# Side-chain substitutions in a minibinder for a Haladaptatus ester cyclase

The target was an ester cyclase from an unclassified Haladaptatus: MAVPASENERILTRIATEVWSEGKMDVLKEVMADDVGGQLPGVGDLHTREDYERAVEAYRTAFPDFTVDFQELIPADDVVTMRYTVRGTHDGEMMGIAPTGNKAEMQGSTILRFKDGKVVEEWNYGDMSGLLQQLGAM

The starting design was a minibinder of 65 residues: NDIGRKLSPKERRDAEFILRTAQHFLRMVEELGRSGELDPAKAAKIEAAIRRLIRYYKLKLEAGQ

The site on the target combined helices and loops. Its nonpolar surface included Val43, Met95, Ile97, Met128 and Leu132, while Glu50, Asp51 and Arg54 formed a charged patch. The binder faced this site with its first and second helices and the loop between them.

All structures were computer models, and the effects on binding were predicted from them, not measured. Each mutant was built from and compared with the working design, the best sequence up to that point. Below, target residues are marked as such, and all others belong to the binder.

## 1. Positions 14 and 50

The first mutant had glutamate in place of Asp14 and threonine in place of Ile50. Asp14, in the first helix, had formed a salt bridge with target Arg54, while Ile50, in the second, had grazed target Met95.

Predicted binding was much weaker, and the starting design was retained. No reliable bound arrangement emerged. A longer acid may have misaligned the bridge, or threonine may have disturbed nonpolar packing, but the two effects could not be separated.

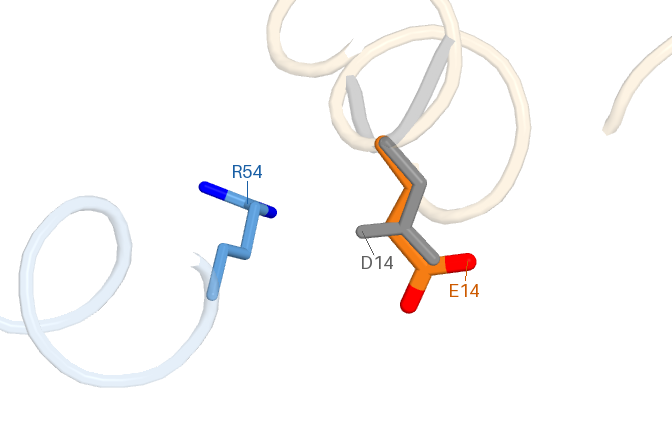
Glutamate in place of Asp14, overlaid on the earlier pose near target Arg54, with the old side chain gray, the new one orange and target residues blue. Each close-up shows one of several predicted models, with close polar atoms joined by dashes; only those that persist from model to model count as bonds in the text.

## 2. Position 13

Methionine was put in place of Arg13, a first-helix residue lying near the like charge of target Arg54.

The modelled interaction was essentially unchanged, so arginine stayed. Methionine only brushed target Arg54, and Lys42 gained a hydrogen bond to the backbone of target Leu132. Repulsion between the arginines apparently cost little.

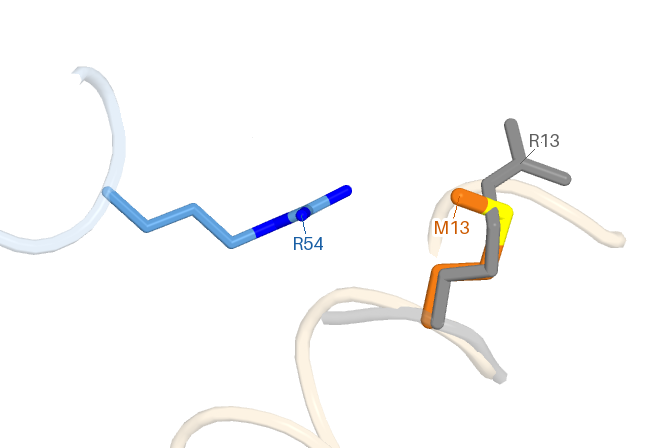
Methionine in place of Arg13, beside target Arg54.

## 3. Position 20

This mutant carried lysine in place of Arg20, which had formed a salt bridge from the first helix to target Asp51.

It underperformed in silico and was discarded. Lysine lost the bridge and made only glancing contact with target Asp45 and His47. Positive charge alone seemed insufficient, perhaps because the bridge required the reach and broad guanidinium group of arginine.

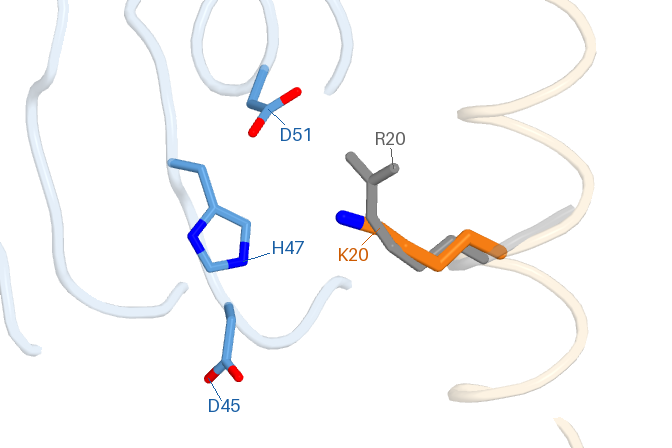
Lysine in place of Arg20, with target Asp45, His47 and Asp51.

## 4. Position 14

Isoleucine was introduced in place of Asp14, the charged partner of target Arg54.

The modelled interaction became far weaker, and aspartate was kept. The mutant could not be placed on the target with confidence. Isoleucine cannot form a salt bridge, and together with mutant 1, this suggested that both charge and length mattered here.

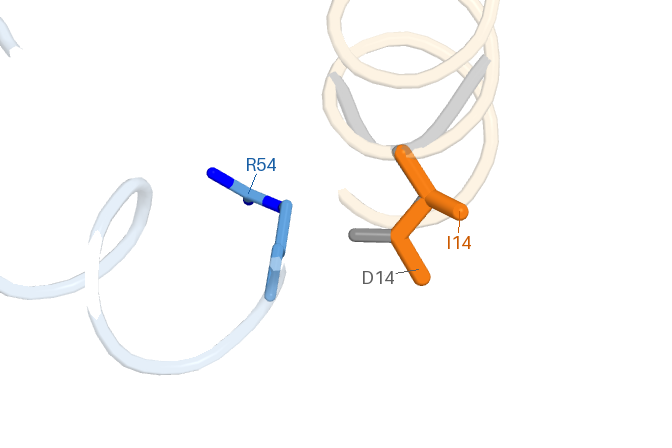
Isoleucine in place of Asp14, overlaid on the earlier pose near target Arg54.

## 5. Position 20

Tryptophan in place of Arg20 put an aromatic ring where arginine had paired with target Asp51.

The mutant underperformed by a wide margin in silico and was set aside. Its position on the target was uncertain. Like lysine, tryptophan probably forfeited the bridge, and its rigid bulk may also have crowded the nearby target loop.

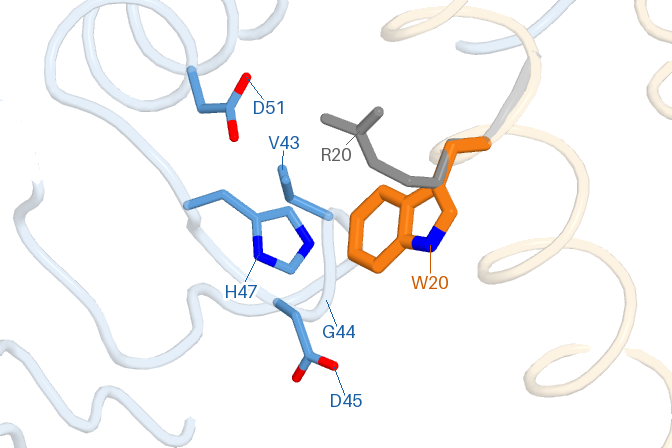
Tryptophan in place of Arg20, overlaid on the earlier pose with target Val43, Gly44, Asp45, His47 and Asp51.

## 6. Position 53

In the second helix, methionine was tried in place of Leu53, which had rested against target Met95.

Predicted binding was weaker, so leucine remained. Methionine touched the same target residue, and the contacts therefore did not explain the loss. Branched leucine may simply have fitted more snugly.

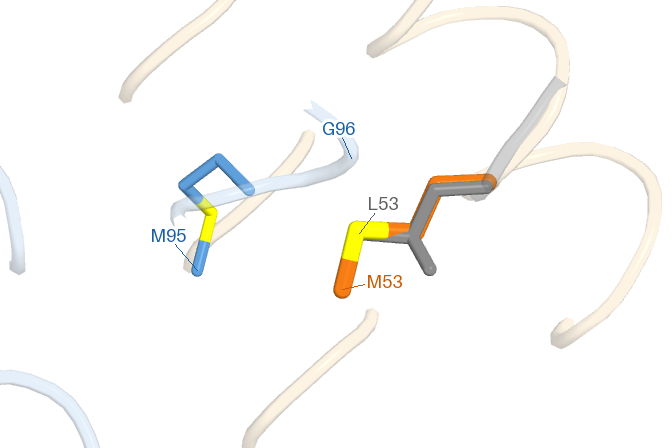
Methionine in place of Leu53, with target Met95 and Gly96.

## 7. Position 37

The loop received arginine in place of Glu37. Glutamate had lain against target Ser129, with its backbone hydrogen-bonded to target Gln133.

A large drop in predicted binding ruled out this substitution. With no dependable model of the complex, the cause was unclear. Arginine offers the same backbone groups, but reversing the charge may have altered the loop's shape or electrostatics.

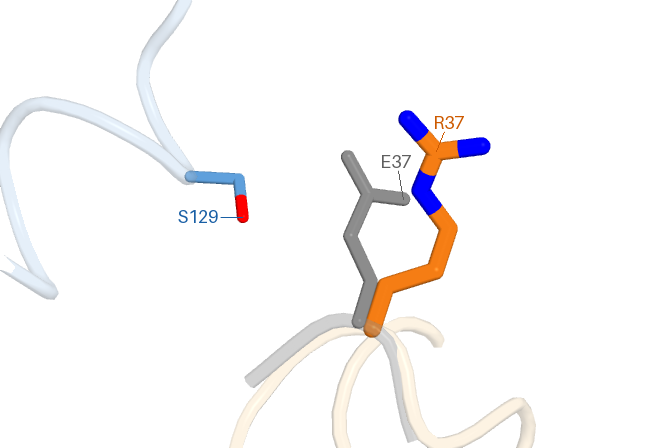
Arginine in place of Glu37, overlaid on the earlier pose near target Ser129.

## 8. Position 25

Leucine was put in place of Phe25, whose ring had extended from the first helix to target Gly42, Met95, Met128 and Leu132.

The modelled interaction got much weaker, and phenylalanine was retained. No convincing binding geometry was found. Although also hydrophobic, leucine was probably too small to span the surface covered by the ring.

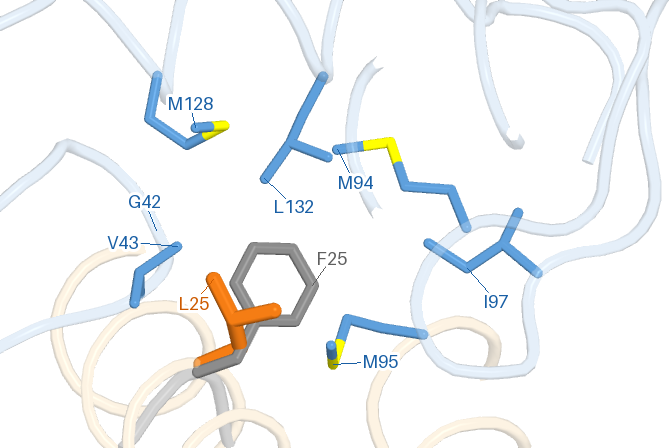
Leucine in place of Phe25, overlaid on the earlier pose among target residues including Gly42, Met95, Met128 and Leu132.

## 9. Positions 22 and 53

This mutant combined valine in place of Ala22, in the first helix, with lysine in place of Leu53. Alanine had just reached target Met95, and leucine had leaned against it.

The pair underperformed in silico, and neither was kept. Valine met target Met95, while lysine contacted target Met95 and Gly96 and formed a salt bridge with target Glu93. Phe25 gained contact with target Ile97, but Lys42 lost its hydrogen bond to the backbone of target Gln133. The added contacts may have come at the price of a shifted fit, for which either substitution could have been responsible.

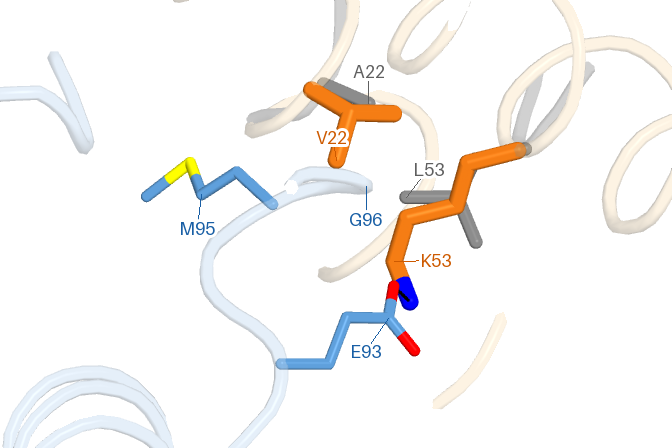
Lysine in place of Leu53 and valine in place of Ala22, with target Glu93, Met95 and Gly96.

## 10. Position 39

Asparagine was introduced in place of Asp39, a loop residue without persistent target contact.

Predicted binding was stronger, and this mutant became the working design. Asparagine also lacked a steady partner, although Phe25 gained contact with target Met94. The benefit was presumably indirect, perhaps because removing a negative charge suited the loop or the generally acidic target.

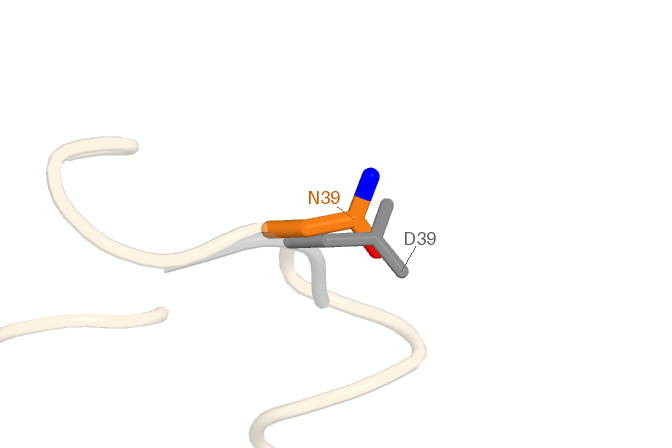
Asparagine in place of Asp39, with no target residue near enough to be drawn.

## 11. Positions 32 and 46

Phenylalanine in place of Leu32 was paired with methionine in place of Ile46. Leucine, in the first helix, had touched target Ser129, and isoleucine, in the second, had touched target Ile97 and Met138.

The mutant outperformed the working design in silico, and both substitutions were carried forward. Each position kept its partners, with Phe32 adding target Met128 and Leu132 and Met46 also reaching target Leu132. Elsewhere, Thr21 met target Met95, and Ala49 and Ile50 met target Ile97. Fuller hydrophobic packing was the likely reason, though neither substitution could be credited alone.

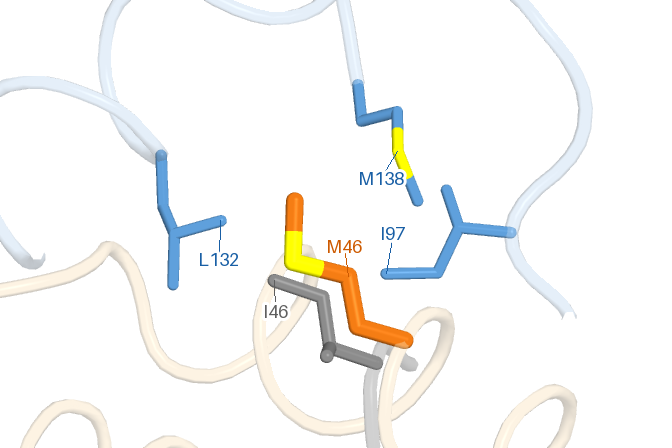
Methionine in place of Ile46, with target Ile97, Leu132 and Met138.

## 12. Position 53

Arginine was tried in place of Leu53, which by then contacted target Met95 and Gly96.

Predicted binding stayed about level, and leucine was kept. Arginine preserved those contacts and formed a salt bridge with target Glu93, as did Arg13 with target Glu50. However, Thr21 parted from target Met95, and Lys42 lost its hydrogen bonds to the backbone of target Gln133 and Leu135. The gains and losses may have cancelled.

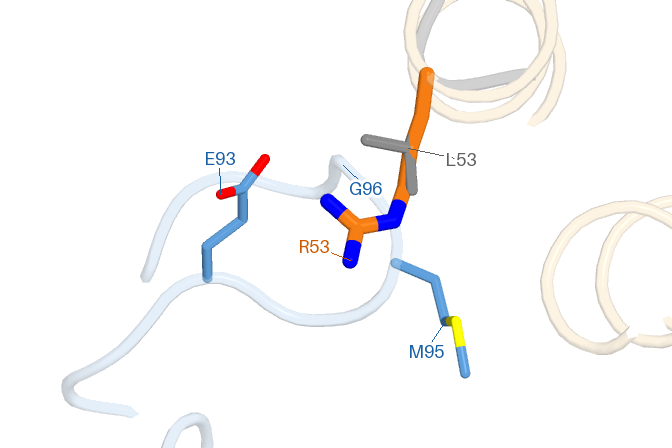
Arginine in place of Leu53, with target Glu93, Met95 and Gly96.

## 13. Positions 13 and 46

This mutant had glycine in place of Arg13 and tryptophan in place of Met46. Arginine had sat near target Arg54, and methionine against target Ile97, Leu132 and Met138.

It roughly matched the working design in silico and was not adopted. Glycine scarcely reached target Arg54, while tryptophan exchanged target Met138 for target Leu135 and Gly136. Phe25 gained target Ile97, Leu38 lost target Gln133, and Lys42 traded its hydrogen bonds for contact with target Gly136. The large ring seemed to be accommodated by rearrangement, although the substitutions could have masked each other.

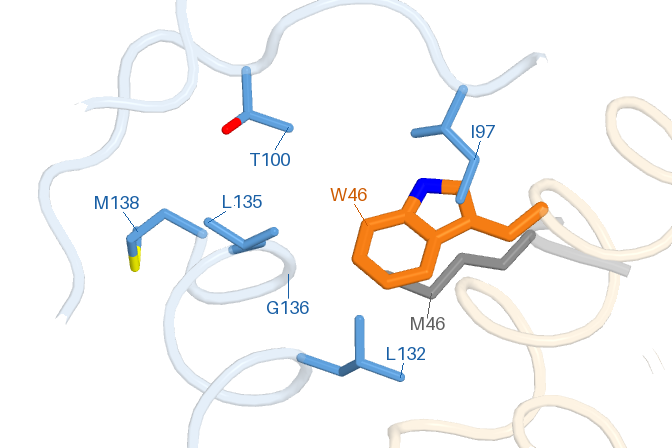
Tryptophan in place of Met46, among target residues including Ile97, Leu132, Leu135, Gly136 and Met138.

## 14. Position 17

Methionine was put in place of Phe17, a first-helix residue nestled among target Val43, Asp51, Arg54 and Ala55.

Predicted binding was far weaker, so the ring stayed. The mutant yielded no trustworthy complex. A slender, flexible chain probably could not reproduce the broad, flat face of phenylalanine.

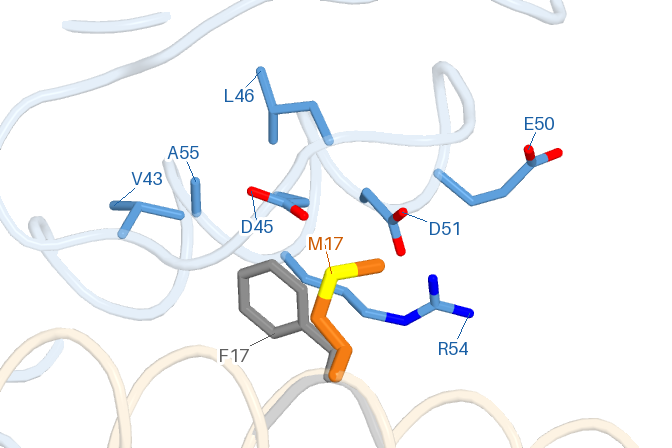
Methionine in place of Phe17, overlaid on the earlier pose among target residues including Val43, Asp51, Arg54 and Ala55.

## 15. Positions 42 and 46

The second helix received leucine in place of Lys42 and isoleucine in place of Met46. Lysine had donated hydrogen bonds to the backbone of target Gln133 and Leu135, and methionine had contacted target Ile97, Leu132 and Met138.

The modelled interaction got weaker, and both substitutions were dropped. Leucine touched target Gln133 and Gly136 without hydrogen bonding, and isoleucine missed target Met138. Thr21, His24 and Ala49 lost contact with target Met95, Gly42 and Ile97, respectively. Lost polar anchoring, looser packing or both may have been responsible.

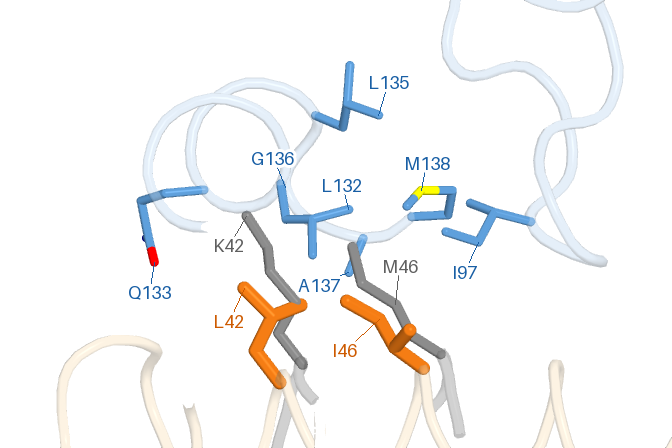
Leucine in place of Lys42 and isoleucine in place of Met46, among target residues including Ile97, Leu132, Gln133, Gly136 and Met138.

## 16. Position 21

Phenylalanine was introduced in place of Thr21, which had touched target Val43 and Met95 from the first helix.

The modelled interaction got stronger, making this mutant the working design. The ring kept those neighbors and extended to target Gly42, Ala58 and Tyr59. It probably filled space that threonine had left open, outweighing the loss of a hydrogen bond between Glu37 and target Ser129.

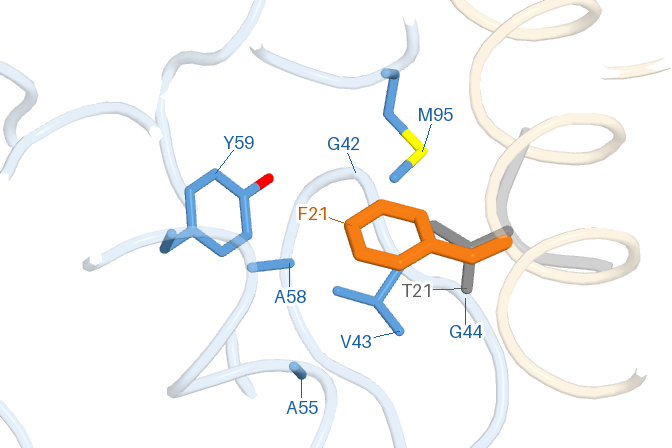
Phenylalanine in place of Thr21, with target Gly42, Val43, Ala55, Ala58, Tyr59 and Met95.

## 17. Position 21

Arginine was tried in place of Phe21, whose ring had contacted target Gly42, Val43, Ala58, Tyr59 and Met95.

This mutant greatly underperformed in silico and was rejected. Arginine still touched target Val43 and Met95 and hydrogen-bonded to the backbone of target Gly42, but it lost target Ala58 and Tyr59. Arg20 gained a hydrogen bond to the backbone of target Asp45, while Ile50 left target Ile97. The new bonds probably could not repay the cost of placing a charge in largely nonpolar surroundings.

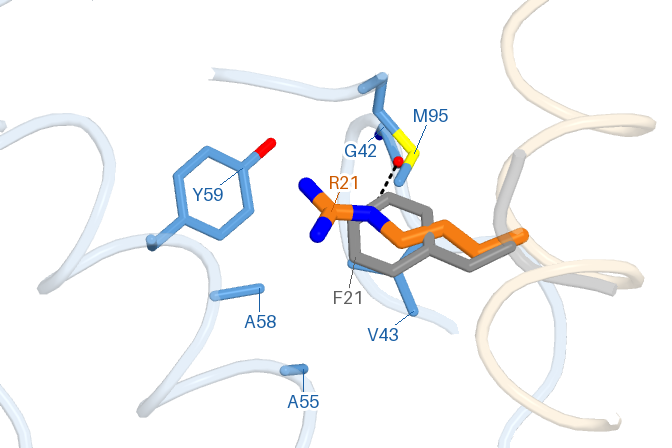
Arginine in place of Phe21, with target Gly42, Val43, Ala55, Ala58, Tyr59 and Met95.

## The final design and what the target favored

Mutant 16 was the best overall, with far stronger predicted binding than the starting design. It carried Phe21, Phe32, Asn39 and Met46: NDIGRKLSPKERRDAEFILRFAQHFLRMVEEFGRSGELNPAKAAKMEAAIRRLIRYYKLKLEAGQ

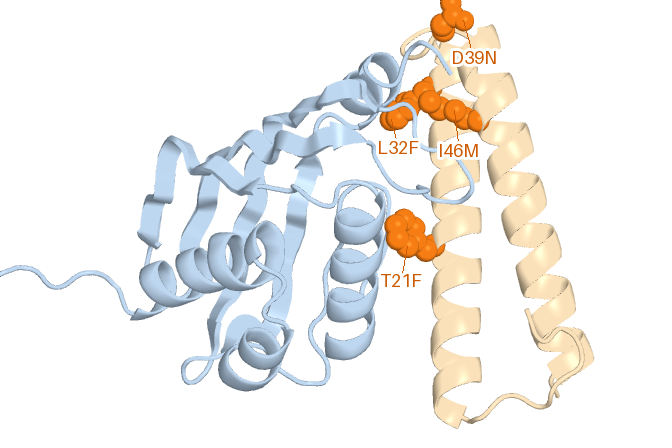
The final complex, with the target pale blue, the binder pale orange and side chains that differ from the start shown as orange spheres.

The predictions favored an aromatic face on the first helix, with phenylalanine at positions 17, 21 and 25 covering the surface around target Val43, Met95 and Met128. Phe32 and Met46, tested together, extended this hydrophobic packing around target Leu132, and nothing tried at position 53 improved on leucine.

Around this core, the models favored specific polar side chains: Asp14 for target Arg54, Arg20 for target Asp51 and, less certainly, Lys42 for the backbone of target Gln133. In the loop, they preferred glutamate at 37 and neutral asparagine at 39, while position 13 in the first helix appeared tolerant.

The predictions argued against replacing the central rings with aliphatic or charged side chains, reversing the charge at 37, or altering Asp14 and Arg20. Extra salt bridges to target Glu93 brought no net gain, and new contacts were best judged alongside those they displaced.